User: The target is a YhcH/YjgK/YiaL family protein from Spirochaetia, possibly a single domain of it, and the binder is a nanobody.

Target sequence: MLFDVLDTMEWYIPLYPLMRQVIGIMDRSLPHDDEPGQYLVDGIKYEVLSYANGKDAEIQQAREDQMHIVLEGEELISLQEDKDPSVVLIATEGRFVIFKAGEYYKSSLQVGSSNVVKKVVFTLTQPQS

Starting nanobody: DVQLVESGGGLVQPGGSLRLSCAASGRTLSNFNVGWFRQAPGKEREFVVAILWNGRTYDAVSLEGRFTISRDNAKNTVYLQINSLRPEDTAVYYCASEDPRRDPGIIFTPEGSYWGQGTLVTVSS

Predicted complex (target, then binder):
Amino acid sequence: MLFDVLDTMEWYIPLYPLMRQVIGIMDRSLPHDDEPGQYLVDGIKYEVLSYANGKDAEIQQAREDQMHIVLEGEELISLQEDKDPSVVLIATEGRFVIFKAGEYYKSSLQVGSSNVVKKVVFTLTQPQS
Amino acid sequence: DVQLVESGGGLVQPGGSLRLSCAASGRTLSNFNVGWFRQAPGKEREFVVAILWNGRTYDAVSLEGRFTISRDNAKNTVYLQINSLRPEDTAVYYCASEDPRRDPGIIFTPEGSYWGQGTLVTVSS
Repeated sequence: MLFDVLDTMEWYIPLYPLMRQVIGIMDRSLPHDDEPGQYLVDGIKYEVLSYANGKDAEIQQAREDQMHIVLEGEELISLQEDKDPSVVLIATEGRFVIFKAGEYYKSSLQVGSSNVVKKVVFTLTQPQS
Repeated sequence: DVQLVESGGGLVQPGGSLRLSCAASGRTLSNFNVGWFRQAPGKEREFVVAILWNGRTYDAVSLEGRFTISRDNAKNTVYLQINSLRPEDTAVYYCASEDPRRDPGIIFTPEGSYWGQGTLVTVSS
């Protein structure tokens, strides 16, 4: 799991070559304008998600290396792996989280607000050879 | 250096209430993120609630607002009020404190947090 500011995305290109496409898409603000759904743009897949407070309290597993960016609202994230069950993060605008394939996490933030969380999830691995 | 001591655990009936305390020595908690985790028998430790250095609070959605955290800076103590107790709230409750200055988006980590020894809450009929 990686947690950093969007301004540092270029530093991760050697690790995730598709980060170039993420930067290009984010610079055009495409996910901000997109309705919830799945997209394929510039050869990278991303999903736009929108959900109300308290709906995603279940434990989730990353199926592939994936990058989460909060577009509206904020999201409390806790790791649910054996290693670090006490890692707790607050994902806000201007930051990203990358989960490795197979990692378990819980996204559950509800304090004093009924705001919708809107986020984009980029798949950072290409399935094709 | 920094020590955290939890107190206030005990045996309670379903529907009851408890207030847990986390008292610190060696540092003032007012500049720290402070929160509560719990570990039920046979389960992993899980996040319950936090109060940040700036006074903002976050709680786990599954707790349905039954858990309230507060800070008393004069006593260097953080409290957890637990209402409408249920058998599934039975756990050892741990206080944690993290210095937010390195990265304010990180609330707790295993390396950066100080931990208390825990206080047992048992909810039974």

Where do they meet?

Advisor: The nanobody's CDR3 runs alongside a target strand, pairing backbones with V88 and I90, and reaches the target's F3 and R95. CDR2 meets the target's E74, while the framework covers L76 and S86. Numbering is sequential along each chain, without an antibody scheme. All structures and outcomes here are computed predictions, untested by experiment. Each candidate is compared with the template, the best design so far.

User: In CDR3, G105 makes a backbone hydrogen bond to the target's I90. What does G105D do?

Advisor: It ranks about the same, so the template stays. The aspartate keeps that bond, touches the target's F3 and forms a salt bridge with its R95. Contacts with the target's S86 and L89 disappear elsewhere, which may cancel the gain.

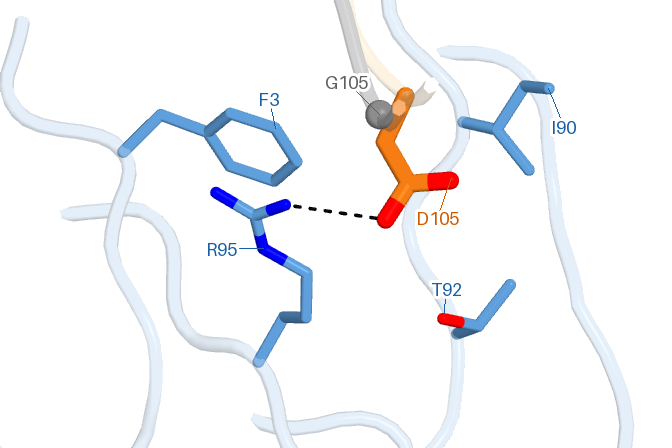
G105D, with the old side chain in gray, the new in orange and target residues F3, I90, T92 and R95 in blue. Dashes in these pictures mark polar contacts in a single prediction; the text follows the consensus of the predictions, so the two can differ.

User: Suppose G105D comes with E98V, at a CDR3 position with no steady target contact.

Advisor: Again the rank hardly moves, and neither replacement is kept. V98 makes no lasting contact either, and D105 still bridges to the target's R95. That added charge pair seems to bring little net benefit.

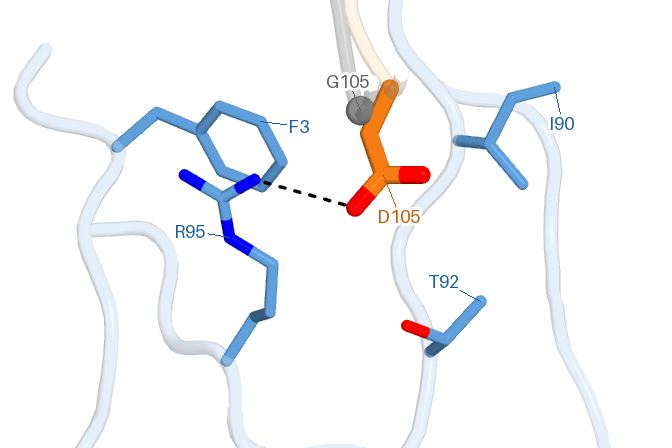
G105D beside the target's F3, I90, T92 and R95.

User: What about E98H with P100R? Neither original CDR3 residue holds onto the target.

Advisor: This candidate ranks higher and becomes the template. Neither new side chain engages the target, but elsewhere the binder's R45 gains contact with target P85, Y58 with E74, and D103 with F3, while a few other contacts fade. The effect is presumably indirect, through loop shape or charge, and neither replacement can be credited alone.

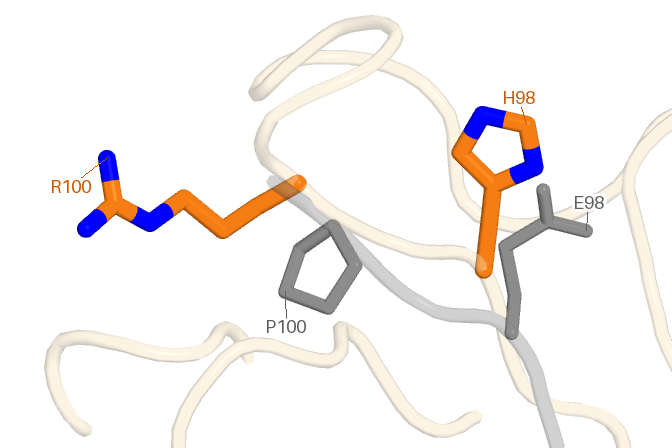
E98H and P100R, with no target residue close enough to draw.

User: Y58 in CDR2 hydrogen-bonds to the target's E74 and rests against I90 and Q110. I107 in CDR3 pairs backbones with the target's V88 and touches V88 and I90. How do Y58H and I107V fare?

Advisor: They rank lower and are dropped. V107 preserves the isoleucine's contacts. H58 still reaches the target's E74 and I90 but loses Q110, and the binder's R45 and W115 leave target P85. The smaller ring may cover this patch less well, though both side chains shrink at once.

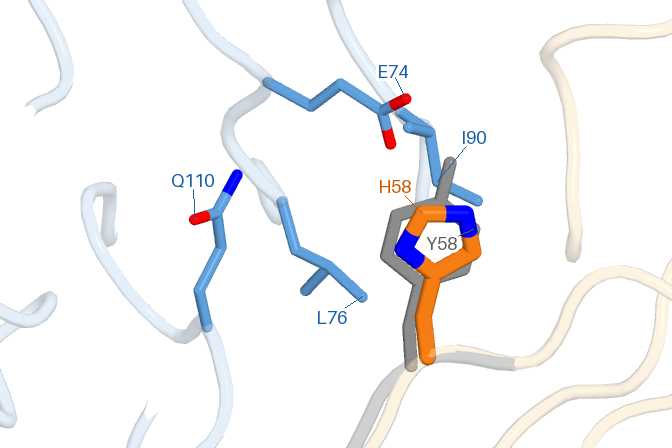
Y58H among the target's E74, L76, I90 and Q110.

User: And Y58E with I107V, at those same positions?

Advisor: That ranks far lower, and the template stands. No reliable pose emerges, so there are no contacts to interpret. Only position 58 differs from the previous candidate, and a glutamate there could be repelled by the target's E74.

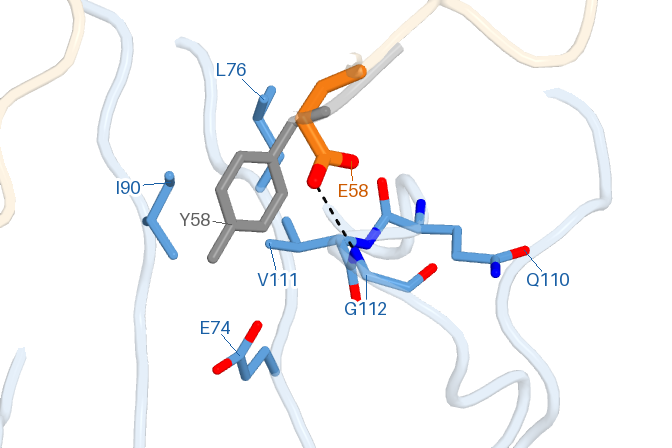
Y58E with the target's E74, L76, I90, Q110, V111 and G112.

User: Take Y58D together with T109W. The threonine, in CDR3, touches the target's V87.

Advisor: The pair ranks lower and is set aside. D58 hydrogen-bonds to the target's Q110 but gives up E74 and I90. W109 spreads over the target's M1, V87 and L89, while the binder's F108 loses target P85. The tryptophan's extra surface may not make up for the missing tyrosine, or its bulk may itself be a cost.

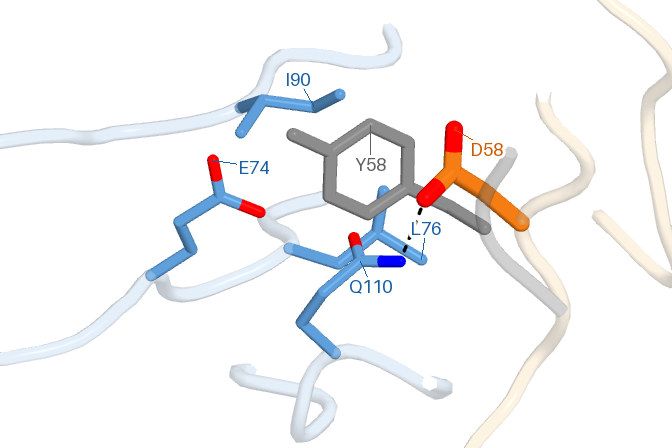
Y58D near the target's E74, L76, I90 and Q110.

User: What if that threonine against the target's V87 is the only change, as T109S?

Advisor: The serine ranks higher and joins the template. It only grazes the target's S86 and V87, so added contact does not explain the result. Losing a methyl group may let CDR3 settle more comfortably along the strand.

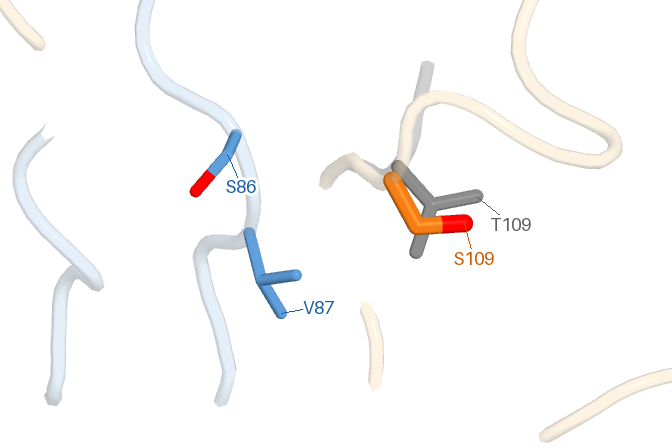
T109S next to the target's S86 and V87.

User: F108 in CDR3 touches the target's S86 and makes a backbone bond to V88. What happens with F108L plus Y58N, replacing the tyrosine by the target's E74?

Advisor: The ranking is essentially unchanged, so neither is adopted. L108 keeps the backbone bond and lies against the target's P85, S86 and V88. N58 merely brushes the target's Q110, V111 and G112, while the binder's L52 picks up target I90. The tyrosine is evidently not indispensable, although the leucine may be offsetting its loss.

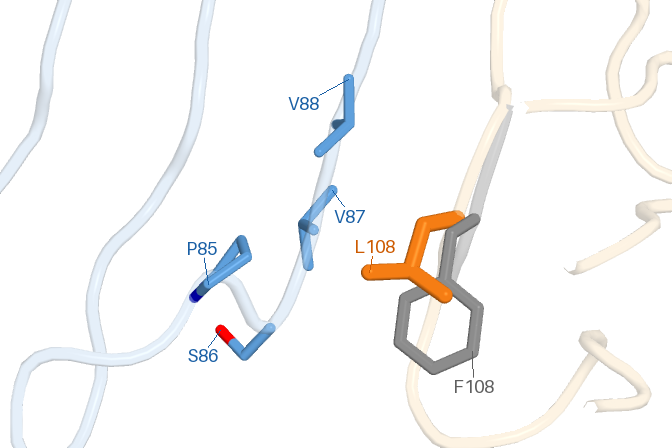
F108L with the target's P85, S86, V87 and V88.

User: Consider R56H, I107T and S109D. R56 in CDR2 forms a salt bridge with the target's E74, I107 sits over V88 and I90, and S109 skims S86 and V87.

Advisor: This candidate ranks far lower and is discarded. The nanobody adopts a different pose: T107 hydrogen-bonds to the backbone of the target's F3, H56 lies loosely by E81 and E103, and D109 by W11. Removing a salt bridge while making the strand-facing segment more polar plausibly undermines the original fit, but the causes cannot be separated.

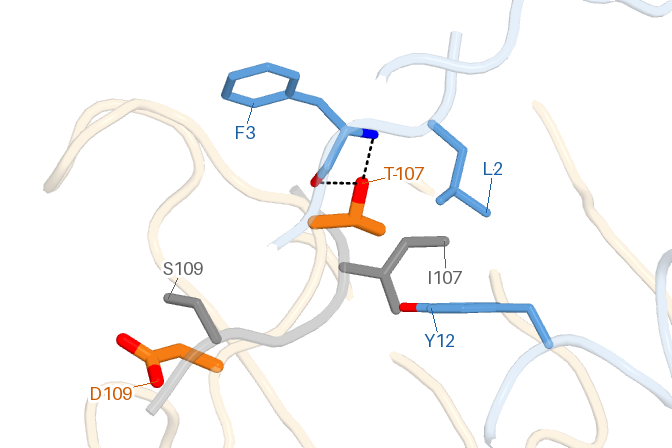
I107T and S109D near the target's L2, F3 and Y12, with the old binder laid onto the new pose.

User: How about D59S, I107V and P110L? D59 in CDR2 has a backbone bond to the target's V111, I107 covers V88 and I90, and P110 in CDR3 touches S86.

Advisor: They rank level with the template, which remains in place. S59 loses its bond and only brushes the target's Q110. L110, which has the backbone NH that proline lacks, gains a bond to the target's S86, perhaps an even trade. V107 retains its contacts, suggesting that position 58 is the likelier problem in the earlier I107V pairs.

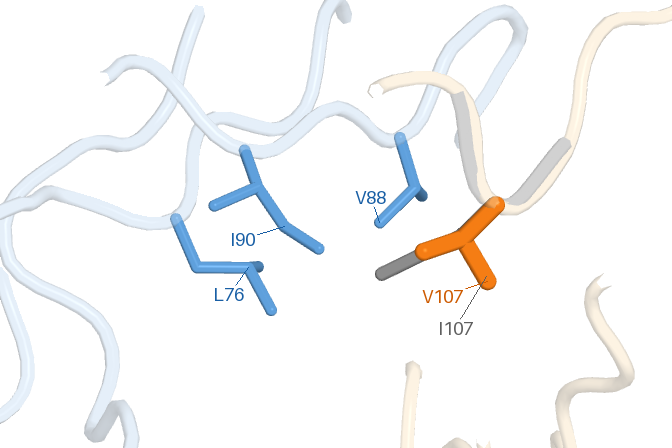
I107V against the target's L76, V88 and I90.

User: Back at G105, with its backbone bond to the target's I90, what does G105I give?

Advisor: It ranks lower, so glycine stays. The isoleucine keeps the bond and adds contact with the target's L89, I90 and R95, while the binder's V61 loses target G54. More contact is not automatically better. A side chain that branches right beside the backbone may fit awkwardly here.

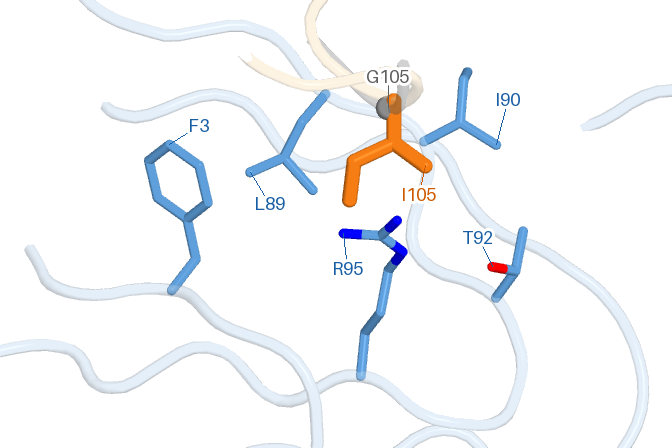
G105I among the target's F3, L89, I90, T92 and R95.

User: Y58 faces the target's E74, I90 and Q110, and S109 lightly touches S86 and V87. What about Y58K with S109L?

Advisor: Together they rank far lower and are not carried forward. K58 forms a salt bridge with the target's E74 and lies along L76, I90 and Q110, and L109 meets V87. However, the framework's F37, E44 and V61 lose the target's P85, K83 and G54, respectively. Bulk at 109 may tilt the binder, or lysine may substitute poorly for a ring.

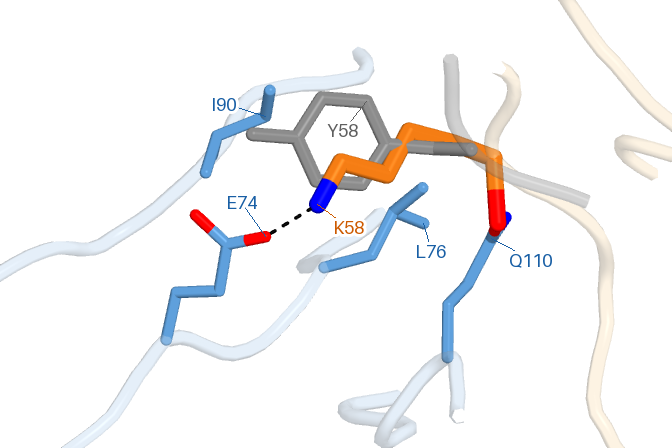
Y58K with the target's E74, L76, I90 and Q110.

User: Suppose R56Y replaces the arginine bridging to the target's E74, and P110L the proline beside its S86.

Advisor: The rank holds steady, and so does the template. Y56 finds no lasting contact, while L110 again makes a backbone bond to the target's S86. Either the salt bridge matters little or the new bond compensates for it.

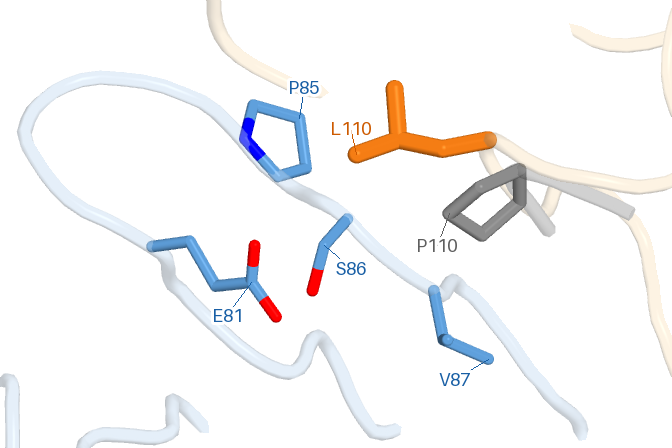
P110L by the target's E81, P85, S86 and V87.

User: What do H98R, G105F and F108V do? H98 has no steady contact, G105 bonds to the target's I90 backbone, and F108 bonds to its V88 backbone and touches S86.

Advisor: This combination ranks higher, and all three enter the template. R98 stays clear of the target. F105 nestles among the target's F3, I90, T92 and R95, V108 rests against V88, and both backbone bonds survive. A flat ring may suit the aromatic and arginine neighbors better than isoleucine does, although no candidate isolates its contribution.

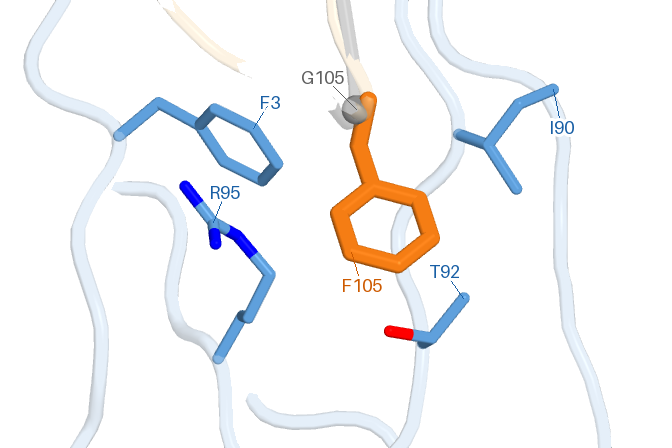
G105F surrounded by the target's F3, I90, T92 and R95.

User: D103 in CDR3 forms a salt bridge with the target's R95. How does D103S compare?

Advisor: It ranks far lower, so the aspartate is retained. S103 has no steady contact, the pose shifts, and the binder's Y58 and V61 lose the target's Q110 and V111. Since this is a single replacement, it strongly suggests that the salt bridge anchors the loop and helps orient the nanobody.

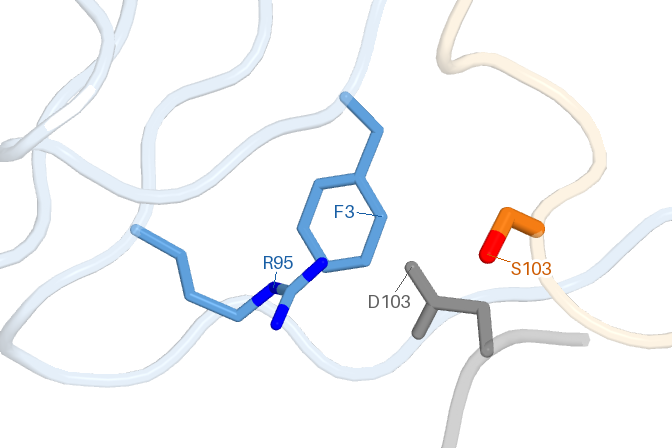
D103S near the target's F3 and R95.

User: And F105D, V108F and S109T? F105 sits among the target's F3, I90, T92 and R95, V108 lies against V88, and S109 grazes S86 and V87.

Advisor: That candidate ranks far lower, leaving the template as it is. D105 bridges to the target's R95 and keeps F3 and the I90 backbone bond, but loses the ring's packing against I90 and T92. F108 still meets the target's V88, and T109 brushes V87. The framework also loses contacts with the target's K83, D84 and P85. Giving up the ring at 105 and undoing the favorable T109S may both contribute.

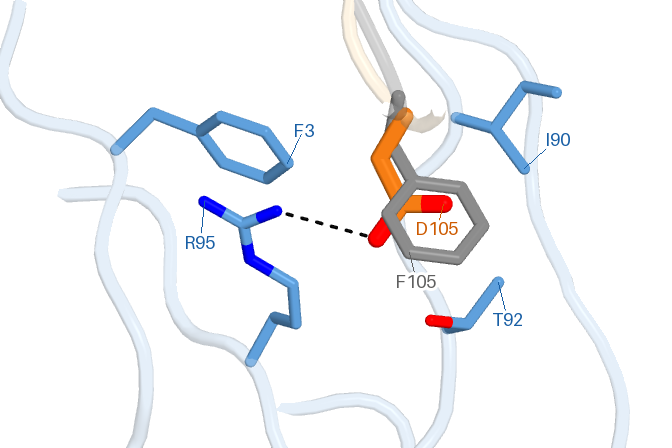
F105D with the target's F3, I90, T92 and R95.

User: Which design is best overall?

Advisor: The one carrying E98R, P100R, G105F, F108V and T109S. It ranks far higher than the start, and its interface is predicted with confidence.

Final nanobody: DVQLVESGGGLVQPGGSLRLSCAASGRTLSNFNVGWFRQAPGKEREFVVAILWNGRTYDAVSLEGRFTISRDNAKNTVYLQINSLRPEDTAVYYCASRDRRRDPFIIVSPEGSYWGQGTLVTVSS

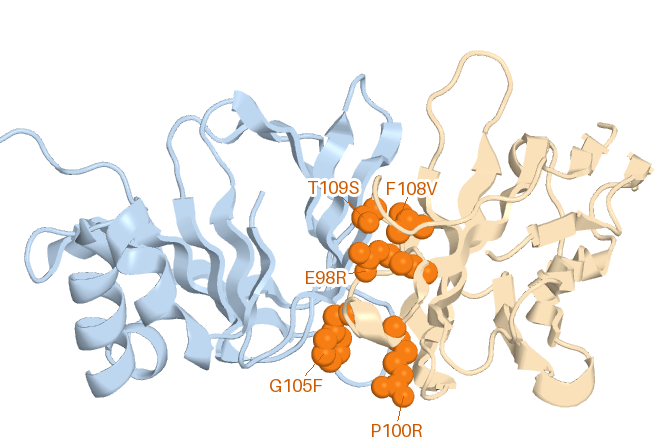
The final complex, with the target pale blue, the binder pale orange and side chains that differ from the start as orange spheres.

User: So what does this target want from a binder?

Advisor: The predictions favor a CDR3 that pairs its backbone with the target's strand, using binder positions 107 and 108 at V88 and position 105 at I90. The clearest side-chain requirement is the aspartate at 103, opposite the target's R95.

They also favor nonpolar side chains at 107 and 108, a small serine at 109 and, with less certainty, phenylalanine at 105. Tyrosine is the safest choice at 58, by the target's E74 and I90, while R56 appears more negotiable. The framework's F37 and F47 cover the target's V88, and E44 pairs with its K106. Arginines at 98 and 100 help indirectly, if at all.

The predictions argue against removing D103 or placing isoleucine at 105. Charged residues at 58 and large ones at 109 also look best avoided, though that evidence comes only from combined replacements.